Side-chain replacements in a nanobody against 3-hydroxyanthranilic acid dioxygenase

The target is 3-hydroxyanthranilic acid dioxygenase from Haploplasma, possibly a single domain of it: MKLIETYEYNNEGYLKLFSYKEWRIAMLNYIDELDINNINHVEAHQETDEVFVLLEGKCQMILYCSERSEFEIVNLEKNKIYNIPSGVYHNHTLSNDAKVLIVEQENTDSLNSIRKYFTTEEKQKLYEIWRIKNEV

The starting nanobody, numbered sequentially along its chain, is: EVQLVESGGGLVQPGGSLRLSCAASDYLSNINVMGWYRQAPGKGREFVAAINNKGRIRYADSVKGRFTISRDNSKNTVYLQMNSLRAEDTAVYYCAADLPDSPHQEYWGQGTQVTVSS

Computed backbone of the complex, before any changes:
Amino acid sequence: MKLIETYEYNNEGYLKLFSYKEWRIAMLNYIDELDINNINHVEAHQETDEVFVLLEGKCQMILYCSERSEFEIVNLEKNKIYNIPSGVYHNHTLSNDAKVLIVEQENTDSLNSIRKYFTTEEKQKLYEIWRIKNEV
Amino acid sequence: EVQLVESGGGLVQPGGSLRLSCAASDYLSNINVMGWYRQAPGKGREFVAAINNKGRIRYADSVKGRFTISRDNSKNTVYLQMNSLRAEDTAVYYCAADLPDSPHQEYWGQGTQVTVSS
Repeated sequence: MKLIETYEYNNEGYLKLFSYKEWRIAMLNYIDELDINNINHVEAHQETDEVFVLLEGKCQMILYCSERSEFEIVNLEKNKIYNIPSGVYHNHTLSNDAKVLIVEQENTDSLNSIRKYFTTEEKQKLYEIWRIKNEV
Repeated sequence: EVQLVESGGGLVQPGGSLRLSCAASDYLSNINVMGWYRQAPGKGREFVAAINNKGRIRYADSVKGRFTISRDNSKNTVYLQMNSLRAEDTAVYYCAADLPDSPHQEYWGQGTQVTVSS
């Protein structure tokens, strides 16, 4: 038995690495669905907070306030821990080289999450905010 | 690669019933959640019902008591029994699935039209 377990993931998308009791640790890498032009929804988890830690590359967190119908984009910084509280609509867009550590409740899936898919107008609003955020 | 094939859509009068089915073509995939979304013309895609591989179920409030979702895990097939259909149920119904370790990779069917018309 090893005294320390080591996990890594270098393929595309999300992979659960391991879980302990109620929590799981996952890696999120780039996949085409996370390119800004392919983001078509936000999601709120009803039974967990979701922690994000940027390990490599770039990750932009997309937040949506349903009461005001407004988006906010937060650029994640390395060496910071970001917690998305339960019930907050979010998504993310990643650079091709991004690696993001995720912590959330083990039983989290689309059954205990609510997705809000964008209208054409909402997608245009998101893209405009994203474009401004990414201007030099 | 998961492919989803819906069937069972059609035209029905208000108060009628339809049964939709959706089979996954990749028989070796460990599919966690299977479910249904719908999209009416000019509206966003909305959640209808979902069931996971352990039999837990969620319904949209608009369909509770009228629709029943069920699943045959041995066939990777999900069913939606739609009773007491109303005009507002008219939409293209899409089957959706996700894998336990890939929640950002959704698989969708091509959709099946349900039309409730009097």

All the structures and binding effects described here are predicted by computation, not measured.

1. We begin with D98E in the binder's CDR3, where the aspartate forms a hydrogen bond with target S110. The replacement is predicted to boost binding, so this candidate becomes the parent, the design we build on and compare against. The glutamate keeps the bond, while binder E106 and W108 stop packing against target R115 and Y117, respectively. A longer side chain may reach the serine more comfortably, but the contacts alone do not explain the gain.

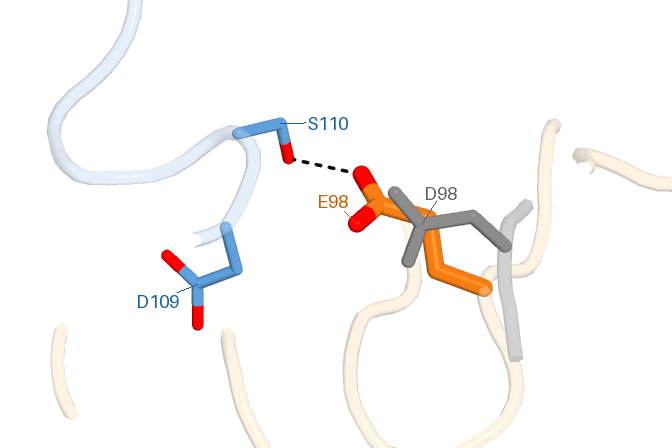
D98E beside target D109 and S110, with the old side chain in gray, the new one in orange and the target's residues in blue. Here and below, any dashes link polar atoms that lie close in one sampled model; the discussion ignores those that don't recur across predictions.

2. Next comes R56S in CDR2, where the arginine only grazes target N107 and L111. The prediction is essentially unchanged, and we keep the parent. The serine still brushes L111. This position seems to lie at the rim of the interface, where a long, charged side chain adds little.

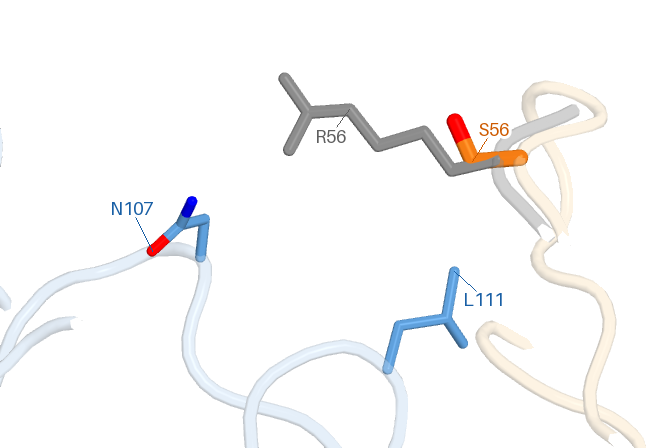
R56S with target N107 and L111.

3. In CDR1, the binder's V33 rests against target D109 and L111, and the candidate is V33F. It comes out far behind in the prediction and is dropped. The model finds no reliable placement for the nanobody, so we have no new contacts to read. Possibly a space that suits a compact valine cannot take an aromatic ring.

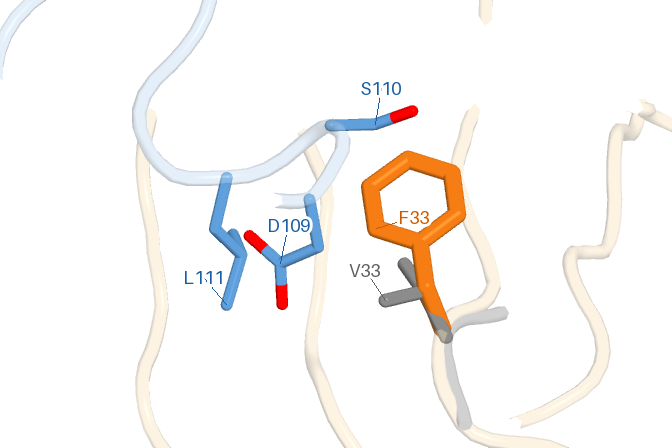
V33F with target D109, S110 and L111.

4. A50W replaces a CDR2 alanine whose methyl group lies against target L111. This is computed to be strongly unfavorable, and the alanine stays. Again the complex has no dependable arrangement. If a side chain as short as alanine already reaches the leucine, there is probably too little room for tryptophan.

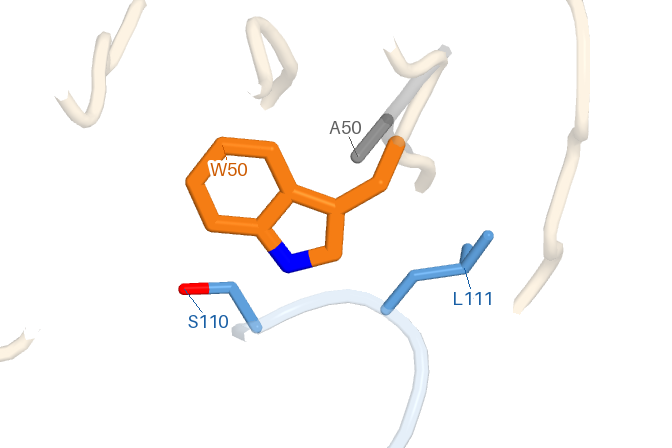
A50W with target S110 and L111.

5. Now take I51T/R56Y/R58S/Q105H. In CDR2, I51 and R56 make only glancing contact with the target, whereas R58 packs against target L111 and hydrogen-bonds to the backbone of S110, L111 and S113. In CDR3, Q105 lies on target G13 and bonds to the backbone of Y14. The set is predicted to diminish binding sharply, and we discard it. The new CDR2 residues merely skim L111, and H105 just brushes target I31 and E33. Binder E106 picks up packing on target R115 and a hydrogen bond to Y117. The lost backbone bonds are a plausible cause, though we cannot assign it to one replacement.

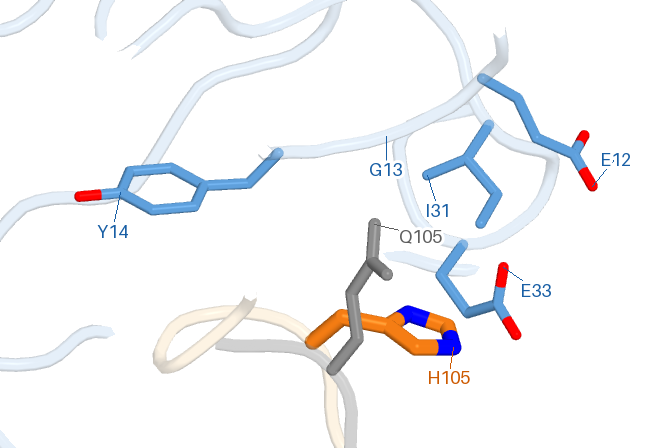
Q105H with target E12, G13, Y14, I31 and E33.

6. R58N changes only that CDR2 arginine, with its hold on the target's backbone at S110, L111 and S113. The candidate comes out behind in the prediction, so R58 remains. Asparagine loses those bonds and hardly reaches L111. It can donate hydrogen bonds too, but it presumably lacks the length, and the broad guanidinium tip, that let arginine span this stretch of backbone.

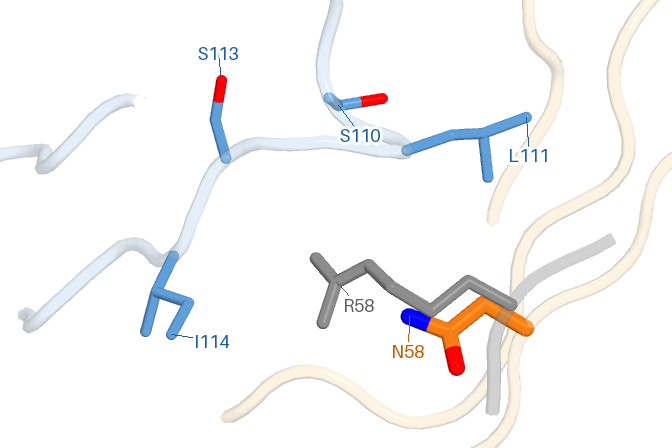
R58N with target S110, L111, S113 and I114.

7. With N52W we turn to a CDR2 asparagine that packs against target L111. The computed effect is highly unfavorable, and the parent stands. No trustworthy binding geometry emerges. A leucine neighbor might seem to invite a large hydrophobic partner, but the wide, rigid indole may be the wrong shape for this spot.

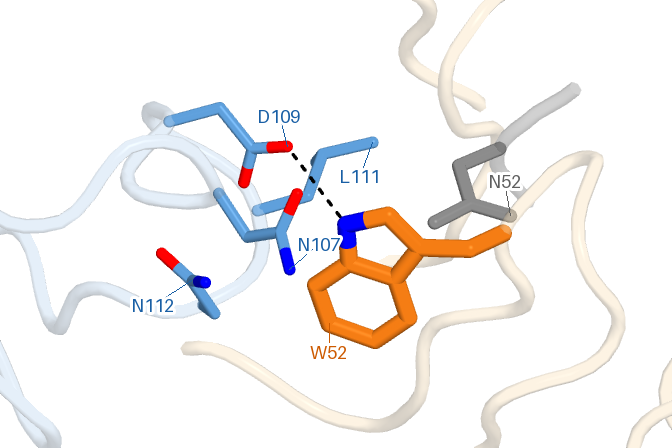
N52W with target N107, D109, L111 and N112.

8. Consider V33E/E98T/S102I/H104M. The binder's V33 sits against target D109 and L111. In CDR3, E98 hydrogen-bonds to target S110, S102 bonds to the backbone of target Y14, and H104 packs on Y14 while bonding to target E104. Predicted binding is greatly diminished, and none of these replacements is kept. The nanobody's position becomes uncertain. An acid beside D109 and the removal of polar groups from CDR3 could each hurt, but this candidate cannot separate them.

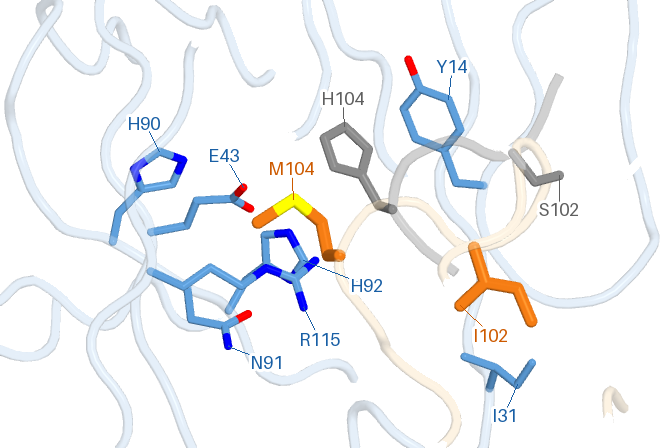
H104M and S102I with target Y14, I31, E43, H90, N91, H92 and R115.

9. The candidate V33L/N52F/D101E/Q105D alters V33 and N52, which both touch target L111, with V33 also on D109. It also alters CDR3 residues D101, whose backbone pairs with that of target K16, and Q105, which contacts target G13 and the Y14 backbone. In the prediction it falls well behind the parent, and we set it aside. The model cannot settle on a bound arrangement. Crowding around L111 would fit the earlier single replacements at 33 and 52, although the CDR3 changes may matter too.

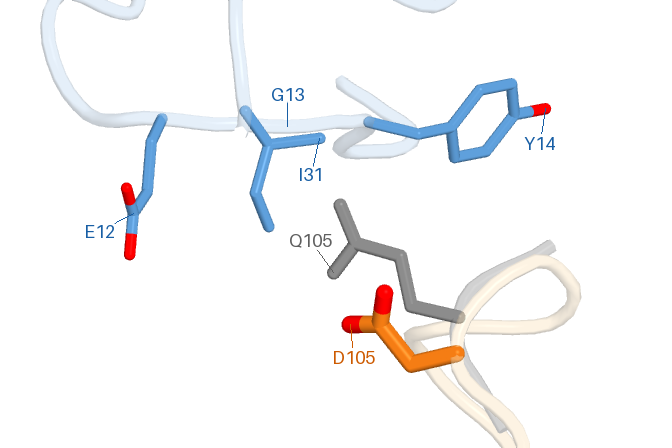
Q105D with target E12, G13, Y14 and I31.

10. N52V/R58Y/P103L/H104Q touches both CDR2 and CDR3. The binder's N52 and R58 lie against target L111, with R58 also bonding to the surrounding backbone. P103 and H104 rest on target Y14, and H104 bonds to target E104. The combination is computed to be very unfavorable and goes no further. It yields no credible docked structure. Losing R58 is already costly by itself, and removing the proline may also loosen CDR3, but their shares are unknown.

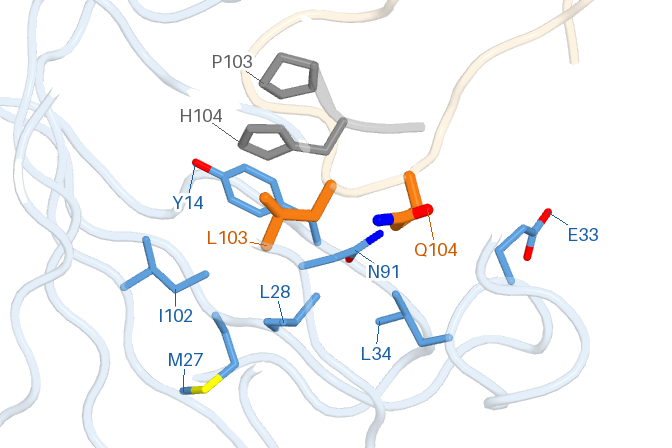
H104Q and P103L, laid onto the parent's pose, with target Y14, M27, L28, E33, L34, N91 and I102.

11. Back in CDR1, N32R replaces an asparagine that hydrogen-bonds to target D109. This candidate comes out ahead in the prediction and is our new parent. The arginine packs against D109, forms salt bridges with target D109 and E106, and bonds to the backbone of that same E106. It also comes near target R24, another positive charge. Pairing with the acidic loop apparently outweighs that repulsion.

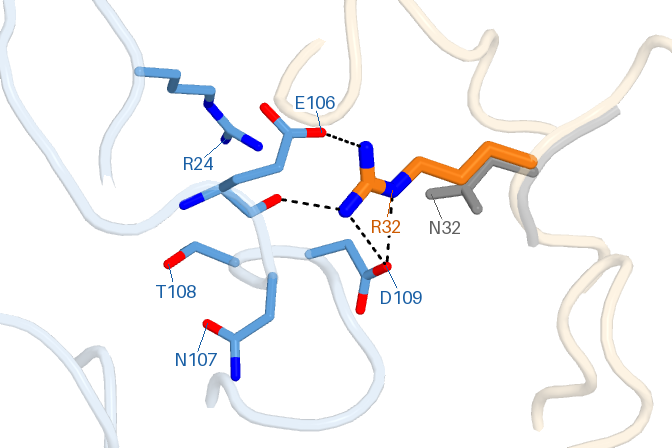
N32R with target R24, E106, N107, T108 and D109.

12. On this parent we try I51M/N52R/R56S/S102R. The binder's I51 and R56 only skim target L111, N52 packs against it, and S102 bonds to the backbone of target Y14. Together the replacements are predicted to boost binding, and all are carried forward into a new parent. R52 keeps the L111 packing and adds a salt bridge to target D109 and a hydrogen bond to the N107 backbone. R102 keeps the Y14 bond, adds one to target Y9 and lies against L15. M51 and S56 stay marginal. The arginines are the likely contributors, since their flexible stems can pack while their tips reach polar partners, but neither is isolated here.

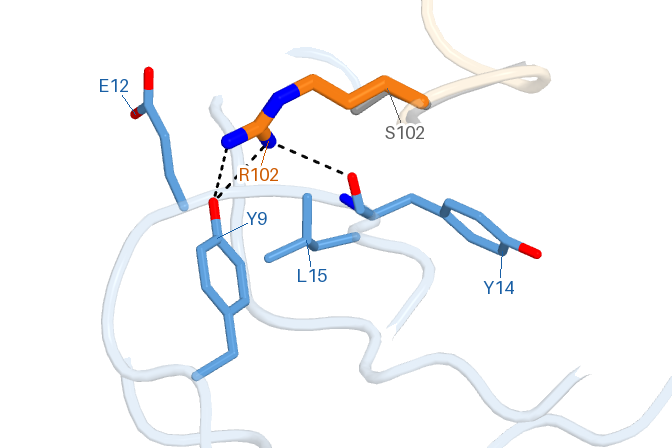
S102R with target Y9, E12, Y14 and L15.

13. Next is R52N/I57T/E98N/R102T. The binder's R52 engages target N107, D109 and L111, and I57 just grazes L111. E98 bonds to both the side chain and the backbone of target S110, and R102 contacts target Y9, Y14 and L15. The prediction puts this candidate behind, so the parent is retained. N52 keeps only the L111 packing, T57 remains peripheral, N98 scarcely meets S110, and T102 only brushes Y14 and L15. Shorter side chains seem to leave polar partners out of reach, though the cost cannot be divided among them.

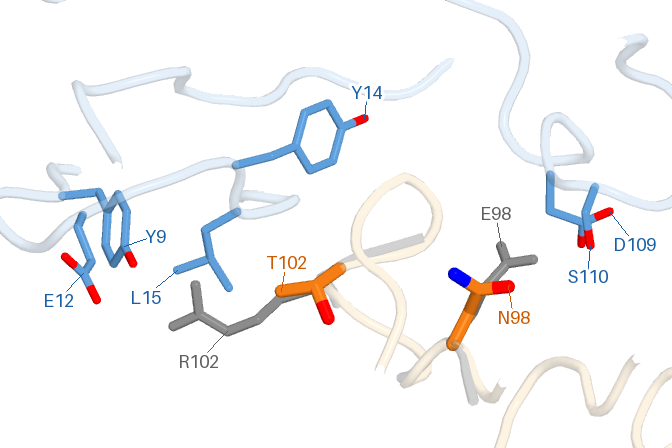
R102T and E98N with target Y9, E12, Y14, L15, D109 and S110.

14. R58D reverses the charge of the CDR2 residue that packs on target L111 and bonds to the backbone of S110, L111 and S113. A large drop in binding is predicted, and we keep the arginine. The aspartate makes only faint contact with L111. Binder R52 also loses its bond to the target's N107 backbone, while binder E98 gains packing on D109. A carboxylate cannot donate hydrogen bonds to backbone carbonyls and may be repelled by them, which could explain why this setback is larger than the one with asparagine.

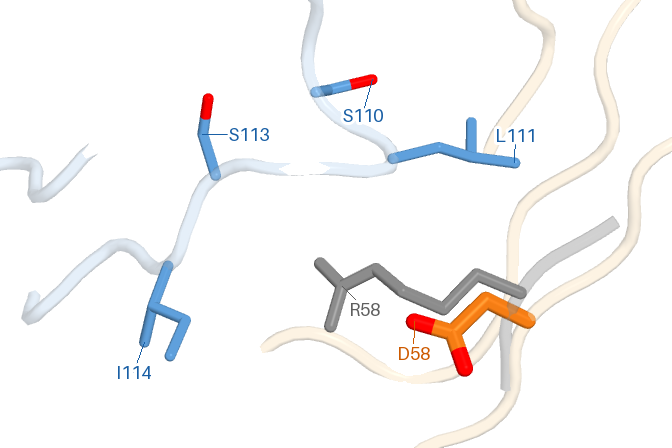
R58D with target S110, L111, S113 and I114.

15. In CDR3, E98P replaces the glutamate that bonds to the side chain and backbone of target S110. It is computed to be severely unfavorable and is not adopted. Proline makes no lasting contact with the target. Binder V33 also comes away from target D109 and L111, and binder H104 stops packing on target E104, although binder R102 gains packing on Y14. Proline has no polar side chain and restricts the backbone, so it probably both removes an anchor and disturbs the neighboring loops.

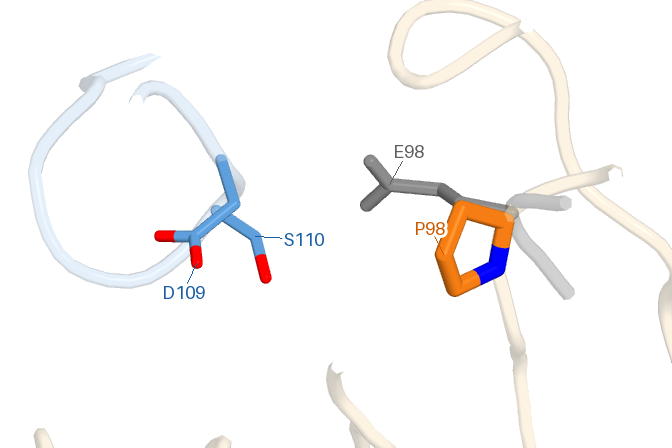
E98P with target D109 and S110.

16. R102H changes the CDR3 arginine that lies on target L15 and bonds to Y9 and the Y14 backbone. This replacement is predicted to diminish binding, and the parent holds. Histidine retains only the Y14 bond, and binder H104 loses its packing on target E104. Since serine makes that Y14 bond as well, arginine's advantage here probably comes from reaching on to Y9 and L15.

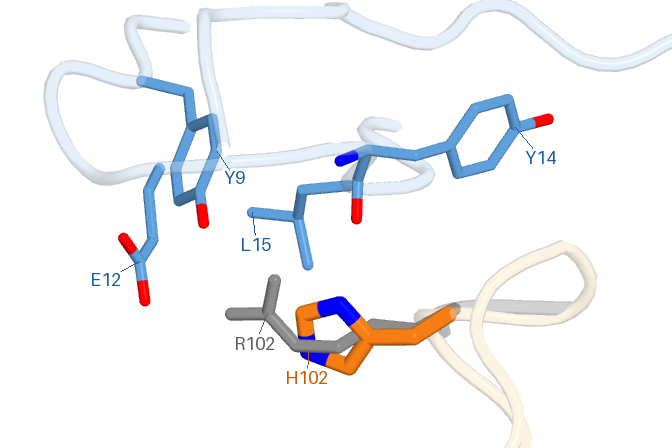
R102H with target Y9, E12, Y14 and L15.

17. We move to R32S/R52I/S56R/Q105L. The binder's R32 forms salt bridges with target E106 and D109, and R52 contacts target N107, D109 and L111. S56 skims L111, and Q105 packs on target G13 and Y14 and bonds to the Y14 backbone. The candidate trails far behind in the prediction and is left out. S32 has no stable contact, I52 and R56 simply pack on L111, and L105 lies against target I31. Binder R58 loses its bonds to S110 and S113, and binder H104 trades its bond with target R24 for one with R115. Binder E106 gains contacts with target R115 and Y117. The likeliest reading is that the extra packing cannot make up for the lost salt bridges and hydrogen bonds, with no single replacement shown to be responsible.

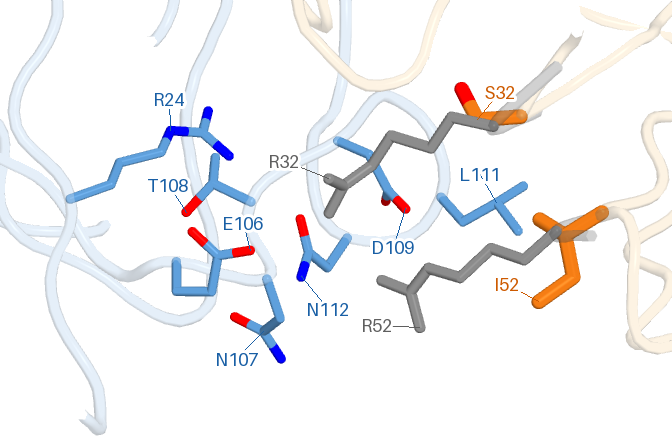
R32S and R52I with target R24, E106, N107, T108, D109, L111 and N112.

18. H104N replaces a CDR3 histidine that packs against target Y14 and E104 and hydrogen-bonds to target R24 and E104. The computed effect is about neutral, so we stay with the parent. The asparagine bonds to target E43, packs on D109 and uses its backbone to bond to R115. Binder P103 also gains contact with D109, while binder Q105 stops packing on target G13 and Y14. This part of CDR3 seems able to exchange one set of partners for another of similar worth.

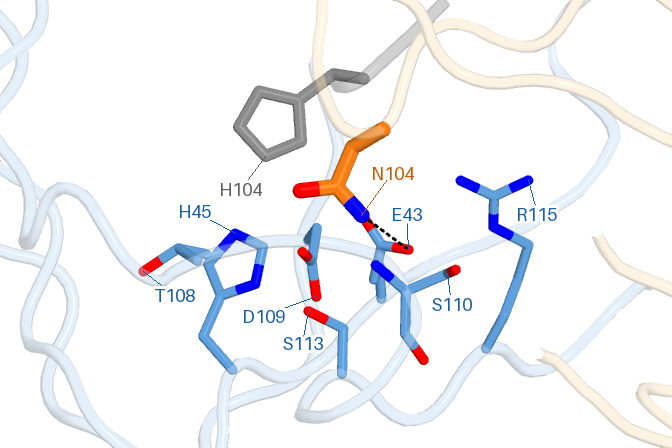
H104N with target E43, H45, T108, D109, S110, S113 and R115.

The best design overall is candidate 12, which carries N32R/I51M/N52R/R56S/D98E/S102R relative to the start. It comes out far ahead of the starting nanobody in the prediction, and its interface is modelled with confidence.

Its sequence is: EVQLVESGGGLVQPGGSLRLSCAASDYLSNIRVMGWYRQAPGKGREFVAAMRNKGSIRYADSVKGRFTISRDNSKNTVYLQMNSLRAEDTAVYYCAAELPDRPHQEYWGQGTQVTVSS

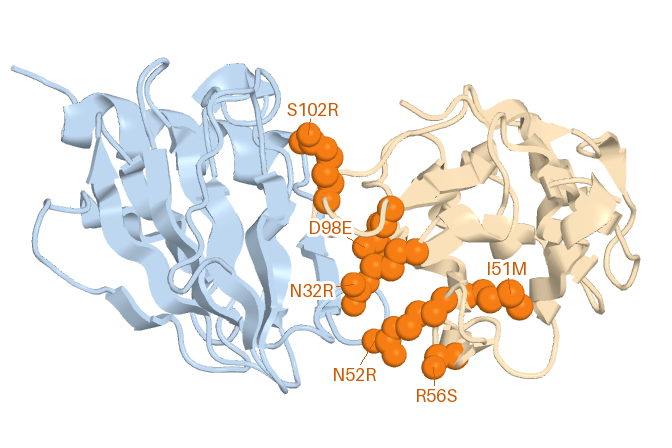
The whole final complex, with the target in pale blue, the binder in pale orange and the side chains that differ from the start as orange spheres.

So what does this target want from a binder? The predictions favor long, polar side chains facing its loop from E106 to L111. Arginine at binder position 32 pairs with target E106 and D109, and arginine at 52 also pairs with D109, though its benefit appears only alongside other replacements. Arginine at 58 holds the backbone of target S110, L111 and S113, and every candidate that removes it falls behind. Glutamate at 98, bonded to target S110, is preferred over aspartate and strongly over proline.

Along the target's stretch from Y9 to K16, the predictions favor arginine at binder position 102, reaching Y9, Y14 and L15. Binder D101, P103 and Q105 add backbone bonds and packing there, but none is tested alone. The same caution applies to the salt bridge from binder E106 to target R115, and to the packing of framework Y37 and R45 on target Y117. There appears to be some freedom at binder position 56, where arginine and serine fare alike, and at 104, where histidine and asparagine do.

Around target L111, the predictions favor keeping binder V33 and A50 small. What they disfavor is a bulky aromatic ring at 33, 50 or 52, an acid at 58, a proline at 98, and shorter side chains in place of the arginines that reach the target's acidic groups and exposed backbone.